A phenylalanine projects from a helix of the target, next to a leucine and one turn from a lysine and a glutamine. It marks the site chosen for a nanobody on an XRE-family helix-turn-helix domain of a DNA-binding transcriptional regulator from Candidatus Kryptonia. All structures and binding effects here are computed, not measured, and may be mistaken.

Target sequence: MTLGEALRQFRIKNDMSQKQMAFLLKISTEYYCKIENDKIFPSTKILLEICRITGIEIKFNGRKIKKIKNPWSYFLNQDS

Starting nanobody: QVQLQESGGGLEQPGGSLRLSCATSGVGIEVPFTGWYRQAPGKQRELVATFFSDGETEYADFVEGRFTISRDNAKNTVYLQMNGLRPEDTAVYYCHAFIKNYRTGIFRAYWGQGTQVTVSS

In silico complex, binder last:
């Protein structure tokens, strides 16, 4: 699974627009769209922010850059 | 504790107007954007409009310039002014926000209970 595919899955499952995602990441909608479509890879700063907000786990040279909880369950399976 | 409270729904005639309100309550919170969504019976929930904290807005294509989203910062309230109402606009309207808790740094999604908008034919 690519970073763009993971971002699209997160966005769609949470009923979010691309503009809403871009706003959370403090980047342009155009830049976000290119990332989501795997046209460019984000800067290290933006990559870390993606991980913090979405909980997506990124391996970099076979090692995780950051341990984060996956907040996916909060958006997809919120029971309370 | 964080709560979203919608109001302003009701019954209108085609061409009429309604103003929906979404009040956000809570202490130590940051709200990057607030969105209005709607869900008609048997249909999927769909985005209507977004108000971003920097003042930018976003509208679904079906809005066609008829609705305006705005915010009163003093009241922490986001409004959806609905003009030119059509029977197709009949739905339950929900407000939705991603809200950051400053103590934990975690964003969490919040939904209101919904307010019914009905446009007779």
């Amino acid at each position: 699974m690519t970073l763009g595919e993971a971002l699209r899955q997160f966005r769609i499952k949470n009923d979010m627009s691309q503009k809403q995602m871009a706003f959370l990441l403090k980047i342009s909608t155009e830049y976000y769209c290119k990332i989501e479509n795997d046209k460019i890879f984000p800067s290290t700063k933006i990559l870390l922010e993606i991980c913090r907000i979405t909980g997506i786990e990124i391996k970099f040279n076979g090692r995780k850059i950051k341990k984060i909880k996956n907040p996916w369950s909060y958006f997809l399976n919120q029971d309370s | 504790q964080v709560q979203l409270q919608e109001s302003g729904g009701g019954l209108e005639q085609p061409g009429g107007s309604l103003r929906l309100s979404c009040a956000t309550s809570g202490v130590g919170i940051e709200v990057p954007f607030t969105g209005w969504y709607r869900q008609a019976p048997g249909k999927q929930r769909e985005l209507v409009a977004t108000f971003f904290s920097d003042g930018e807005t976003e509208y679904a294509d079906f809005v066609e310039g008829r609705f305006t989203i705005s915010r009163d910062n003093a009241k922490n309230t986001v409004y959806l002014q609905m003009n030119g109402l059509r029977p197709e606009d009949t739905a339950v309207y929900y407000c939705h926000a991603f809200i950051k808790n400053y103590r934990t740094g975690i964003f969490r999604a919040y939904w209101g209970q919904g307010t019914q908008v009905t446009v007779s034919s």

Numbering is sequential along each chain, without an antibody scheme. Each candidate is a mutant of the incumbent, the best nanobody so far, and is compared with it.

The first candidate combines Phe52→Pro in CDR2 with Phe107→Tyr in CDR3. Phe52 lies against target Lys19, Gln20 and Phe23, while Phe107 only grazes target Leu24, Ile53 and Phe75. Predicted affinity falls sharply, and no reliable complex emerges. Losing the ring at 52 is a plausible cause, although the mutations are not separated.

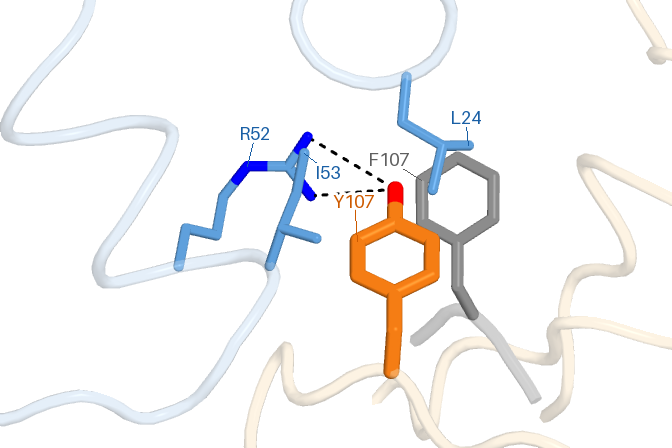
Phe107→Tyr, with the old side chain in gray, the new one in orange and target Leu24, Arg52 and Ile53 in blue. Dashes in these pictures mark polar contacts in a single prediction; some don't hold up in repeat predictions, and the text doesn't count them.

Asp54→Trp replaces a CDR2 residue resting on target Phe23, and the accompanying Arg108→Ser replaces a CDR3 residue that skims target Phe75 and Gln78. Computed binding goes down steeply. The tryptophan still meets Phe23, but binder Phe98 loses target Met16, suggesting a disturbance beyond the mutated positions.

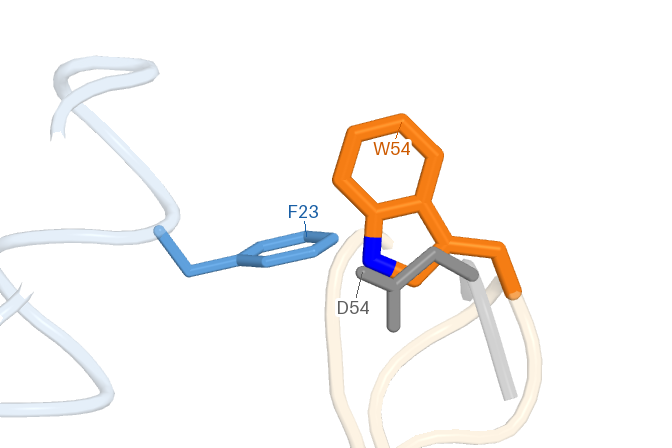
Asp54→Trp beside target Phe23.

Asp54→Asn alone removes the charge next to target Phe23 while preserving size. The candidate ranks about the same and is not kept. Asparagine makes the same contact, so the charge appears unimportant.

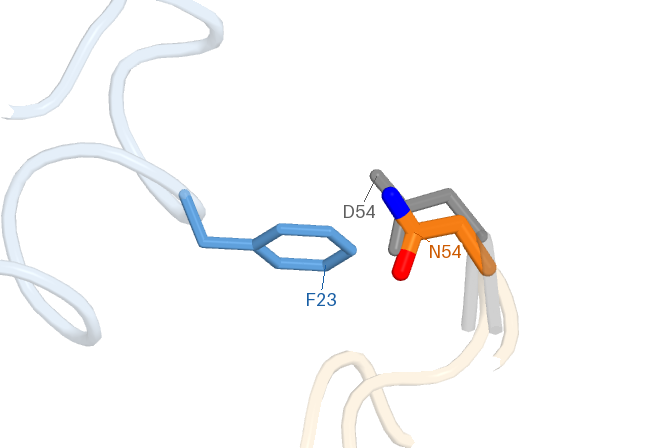
Asp54→Asn beside target Phe23.

Pro32→Tyr in CDR1 is paired with Glu58→Thr in CDR2. The proline touches target Phe23 and Leu24; the glutamate hydrogen-bonds to target Ser17 and leans on Lys19. Predicted affinity increases, and both mutations are carried forward. Tyr32 keeps the proline's partners, perhaps covering them more fully, and Thr58 keeps only Lys19. Binder Phe98 gains target Ile53 and binder Phe107 gains target Arg52. This packing may outweigh the loss of binder Arg45's salt bridge to target Asp15 and binder Thr57's backbone hydrogen bond to Lys19, but neither mutation can be credited alone.

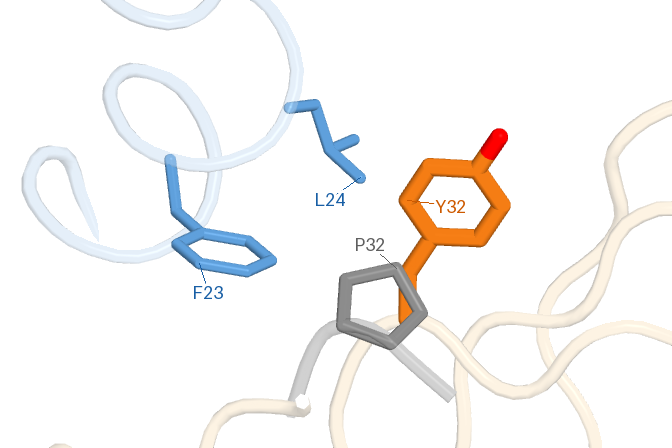
Pro32→Tyr with target Phe23 and Leu24.

The next candidate carries Asp54→His, beside target Phe23, and Phe98→Glu in CDR3, where the ring sits among target Phe10, Met16, Leu24 and Ile53. It ranks far worse. His54 retains Phe23, but Glu98 reaches only Leu24, and binder His96 loses its hydrogen bond to the target Asn14 backbone. A carboxylate probably suits this hydrophobic patch poorly.

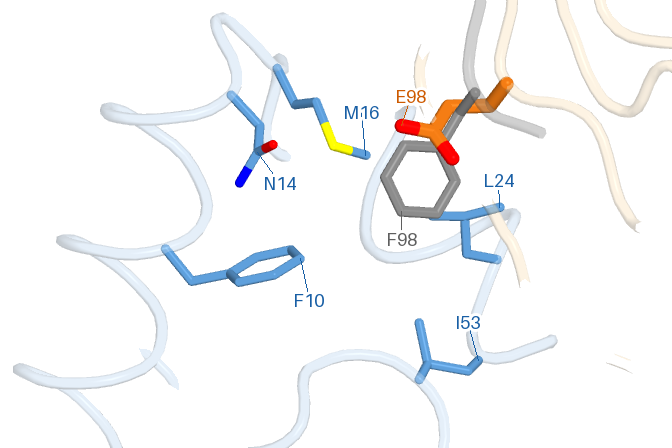
Phe98→Glu among target Phe10, Asn14, Met16, Leu24 and Ile53.

Phe33→Tyr adds a hydroxyl to a CDR1 ring contacting target Met16, Gln20 and Leu24, while Phe98→His puts a smaller, polar ring on the hydrophobic patch. The pair is predicted to diminish binding greatly, and the nanobody cannot be placed with confidence. Either position, or both, may need a nonpolar side chain.

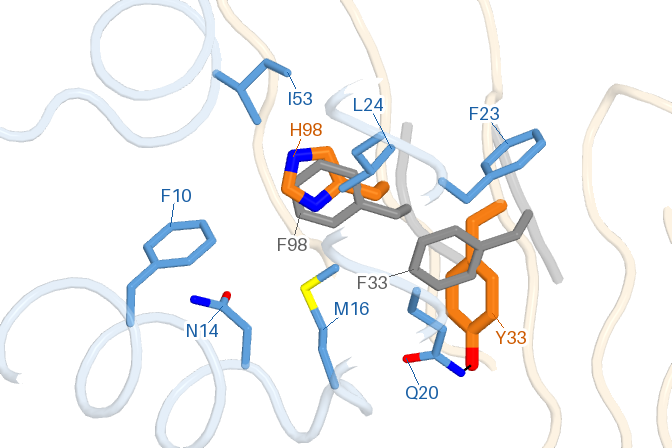
Phe98→His and Phe33→Tyr with target residues including Phe10, Met16, Gln20, Leu24 and Ile53.

Phe98→Asn changes only the residue facing target Phe10, Met16, Leu24 and Ile53. Predicted affinity decreases sharply, leaving no dependable pose. This isolates the importance of Phe98: a small amide presumably cannot replace its broad nonpolar surface.

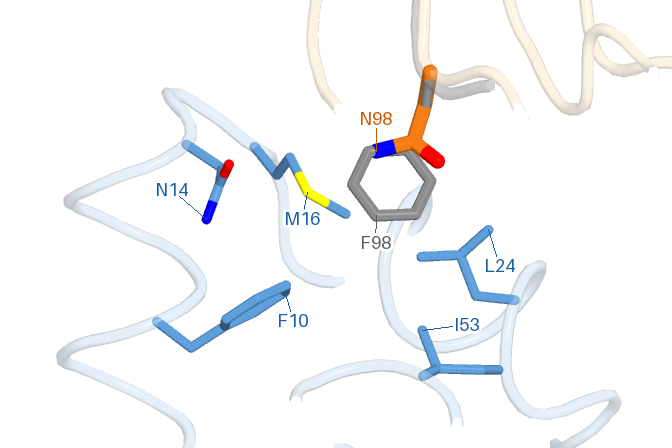
Phe98→Asn, laid onto the incumbent's pose, with target Phe10, Asn14, Met16, Leu24 and Ile53.

Tyr32→Asn and Phe52→Pro remove rings that share target Phe23, the former also touching Leu24 and the latter Lys19 and Gln20. Computed binding drops heavily, and the binding mode becomes uncertain. Reduced cover of the target helix is a likely reason, and proline may also distort CDR2.

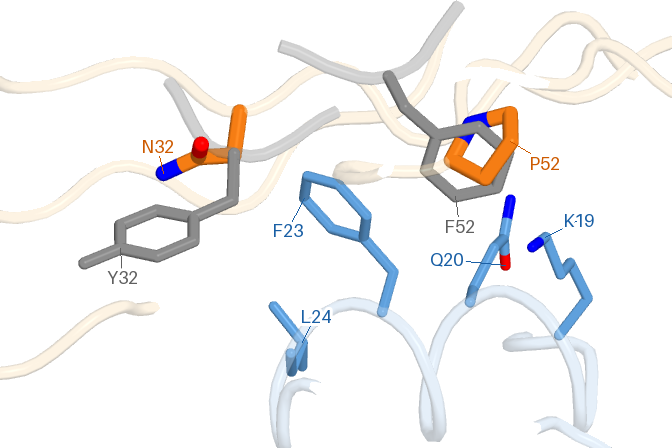
Tyr32→Asn and Phe52→Pro, laid onto the incumbent's pose, with target Lys19, Gln20, Phe23 and Leu24.

Phe52→Val and Phe98→Leu substitute aliphatic side chains for the rings by target Phe23 and on the hydrophobic patch, respectively. The combination ranks far worse and yields no convincing complex. Hydrophobicity alone seems insufficient; at least one position probably needs a ring's size or flatness.

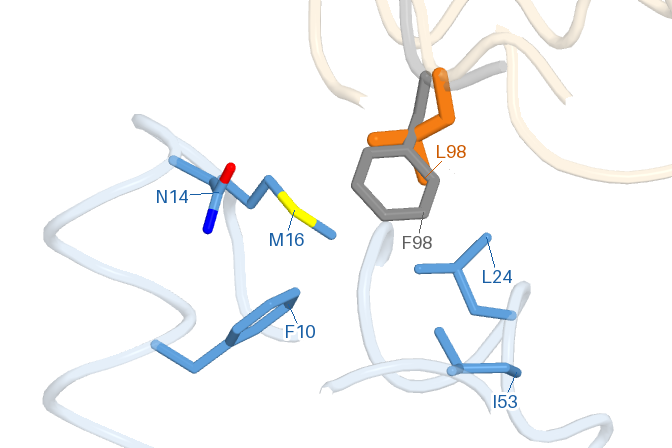
Phe98→Leu, laid onto the incumbent's pose, with target Phe10, Asn14, Met16, Leu24 and Ile53.

In CDR3, Lys100→Tyr removes a positive charge near target Arg52, and Phe107→Glu replaces a ring lying on Arg52 and Ile53. Predicted affinity falls a long way. Tyr100 finds no stable partner, while Glu107 forms a salt bridge with Arg52 but gives up the packing. The ion pair apparently cannot make up for what the two mutations cost.

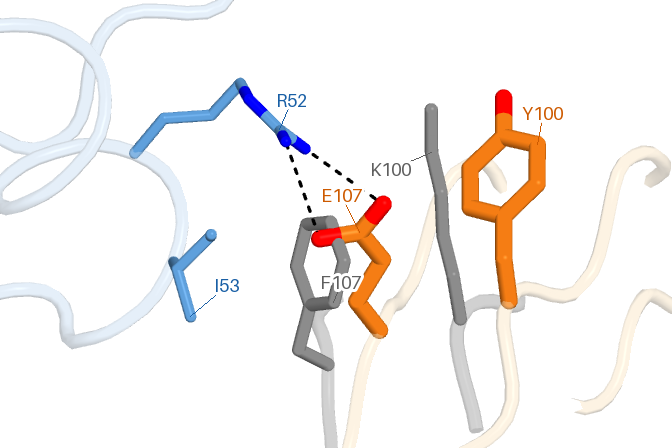
Phe107→Glu and Lys100→Tyr with target Arg52 and Ile53.

Lys100→Asp, on its own, reverses the charge near target Arg52. Computed binding goes down. Aspartate makes no lasting target contact and may be too short to exploit the attraction.

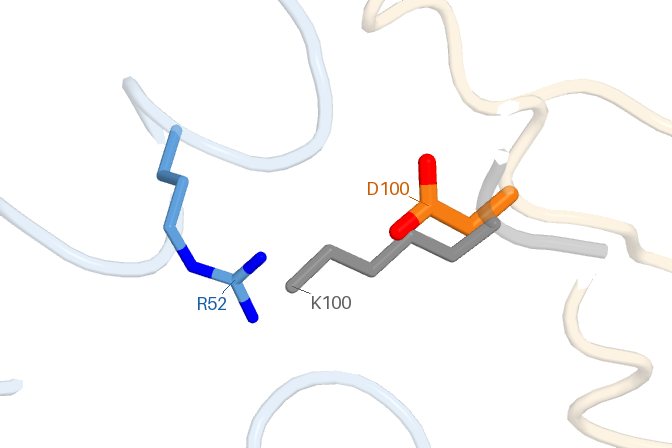
Lys100→Asp near target Arg52.

Ala109→Ile enlarges a CDR3 residue that touches target Asn14. This candidate ranks worse. Isoleucine additionally reaches target Met16, but binder Phe98 loses target Phe10, so the added bulk may displace a more valuable contact.

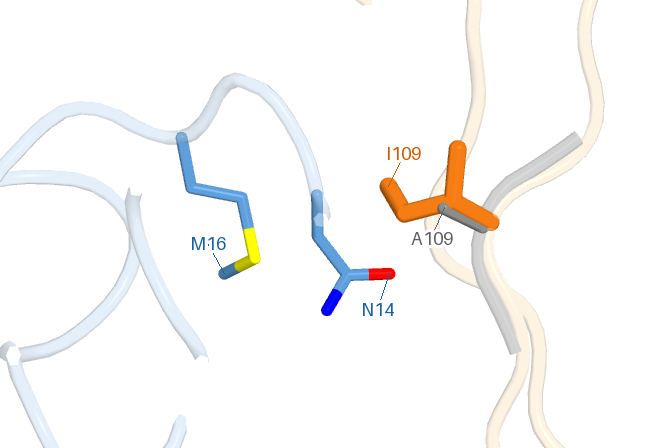
Ala109→Ile with target Asn14 and Met16, the old binder laid onto the new pose.

Phe98→Ile, on the hydrophobic patch, comes with Lys100→Tyr, near target Arg52. A large decrease in predicted affinity follows, without a trustworthy pose. The result fits a need for phenylalanine at 98, although Tyr100 may contribute.

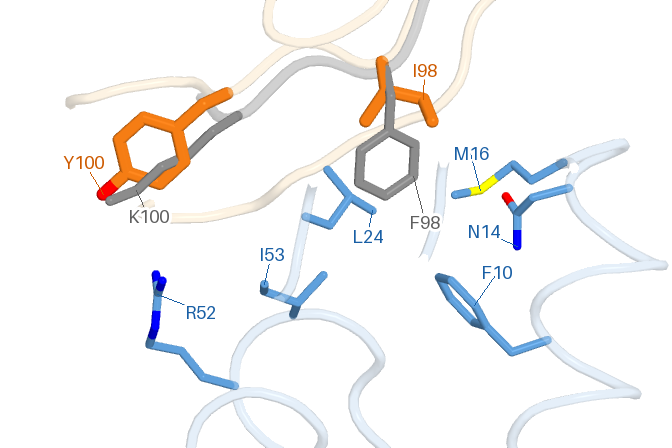
Phe98→Ile and Lys100→Tyr, laid onto the incumbent's pose, with target residues including Phe10, Met16, Leu24, Arg52 and Ile53.

Phe52→Tyr modifies the ring over target Lys19, Gln20 and Phe23, and Glu56→Asp shortens the CDR2 side chain that forms a salt bridge with Lys19. Computed binding is essentially unchanged, and the incumbent stays. Both positions lose Lys19, but Tyr52 holds Gln20 and Phe23. Binder His96 gains target Asp15, and the binder Ala109 backbone hydrogen-bonds to target Asn14. The salt bridge is therefore either dispensable or offset by such gains.

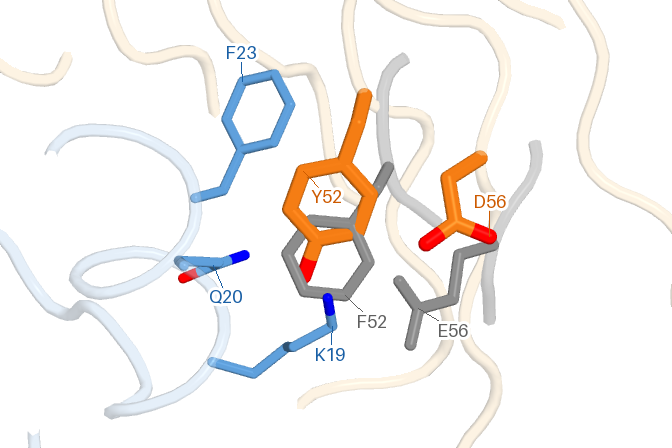
Phe52→Tyr and Glu56→Asp with target Lys19, Gln20 and Phe23.

Phe107→Thr shrinks the side chain resting on target Arg52 and Ile53. The mutation is predicted to diminish binding. Threonine merely brushes Ile53, which suggests that the ring supplies useful packing.

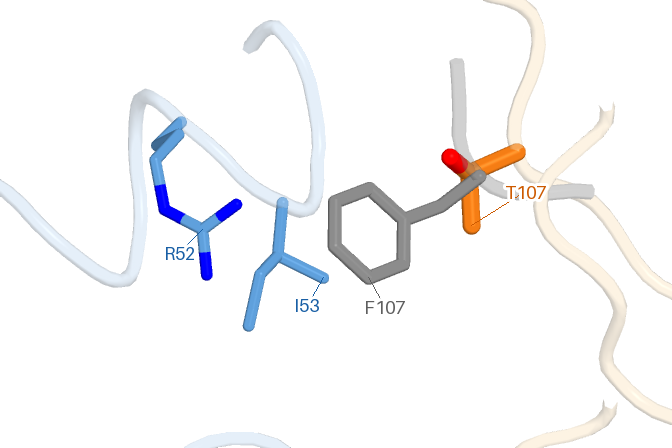
Phe107→Thr with target Arg52 and Ile53.

Lys100→His exchanges the positive charge near target Arg52 for a mostly neutral ring. Predicted affinity rises, and this candidate becomes the incumbent. His100 touches Arg52 only lightly. Binder His96 gains target Asp15, binder Phe98 gains target Asn14, and the binder Ala109 backbone hydrogen-bonds to Asn14, while binder Thr58 leaves target Lys19. Relief of repulsion may help, but aspartate also removes it and ranks worse, so histidine's shape probably matters too. The contacts do not fully explain the difference.

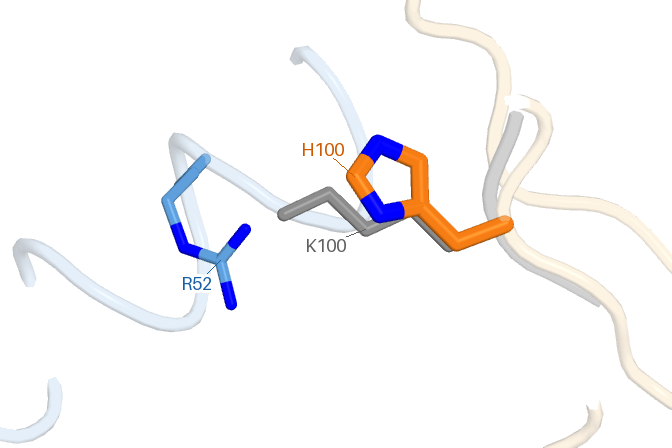
Lys100→His near target Arg52, the old binder laid onto the new pose.

Thr50→His enlarges a CDR2 residue that both presses against and hydrogen-bonds to target Gln20. Computed binding goes down sharply. Histidine preserves both interactions, but framework Tyr37 of the binder loses its hydrogen bond to the target Asp15 backbone. The larger side chain may wedge this part of the interface apart.

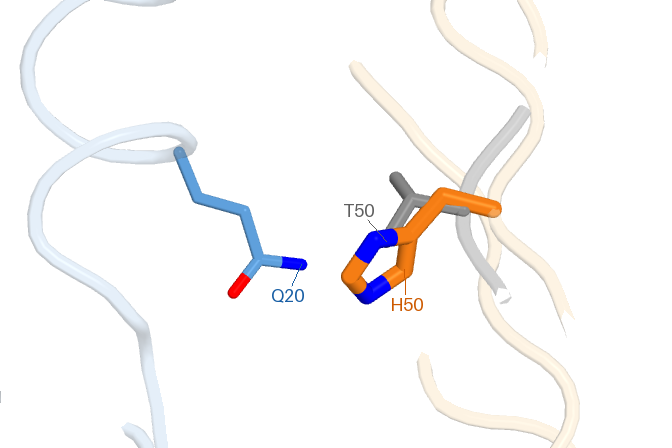
Thr50→His beside target Gln20.

The best design overall carries Pro32→Tyr, Glu58→Thr and Lys100→His. It ranks far better than the starting nanobody, and its interface is predicted with confidence.

Final nanobody: QVQLQESGGGLEQPGGSLRLSCATSGVGIEVYFTGWYRQAPGKQRELVATFFSDGETTYADFVEGRFTISRDNAKNTVYLQMNGLRPEDTAVYYCHAFIHNYRTGIFRAYWGQGTQVTVSS

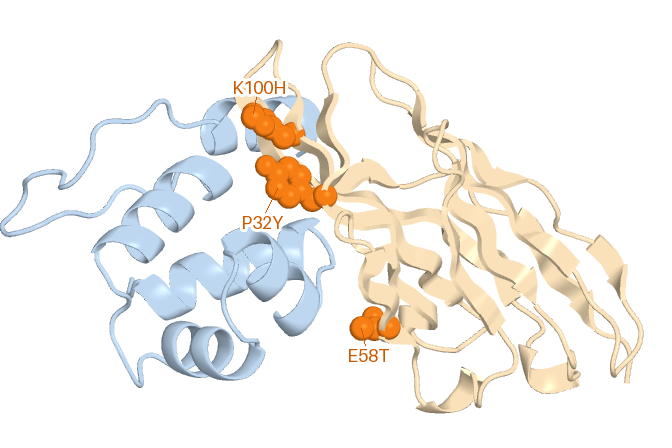
The final complex, with the target in pale blue, the binder in pale orange and the side chains that differ from the start as orange spheres.

The predictions favor a binder that covers this target's nonpolar surface with aromatic rings. The clearest case is binder Phe98, against target Phe10, Met16, Leu24 and Ile53, supported by binder Phe107 on target Arg52 and Ile53. Binder Tyr32, Phe33 and a phenylalanine or tyrosine at 52 cover the target helix around Gln20, Phe23 and Leu24, although their evidence comes only from paired mutations.

Around these rings, the predictions favor small binder residues, threonine at 50 and alanine at 109, and histidine over lysine or aspartate at 100. Binder Tyr37, Arg45, His96 and Trp111 supply modelled polar contacts to target Asn14 and Asp15. The changes to avoid are polar or aliphatic replacements for the central rings, trading the packing at 107 for a salt bridge, and added bulk at 50 or 109.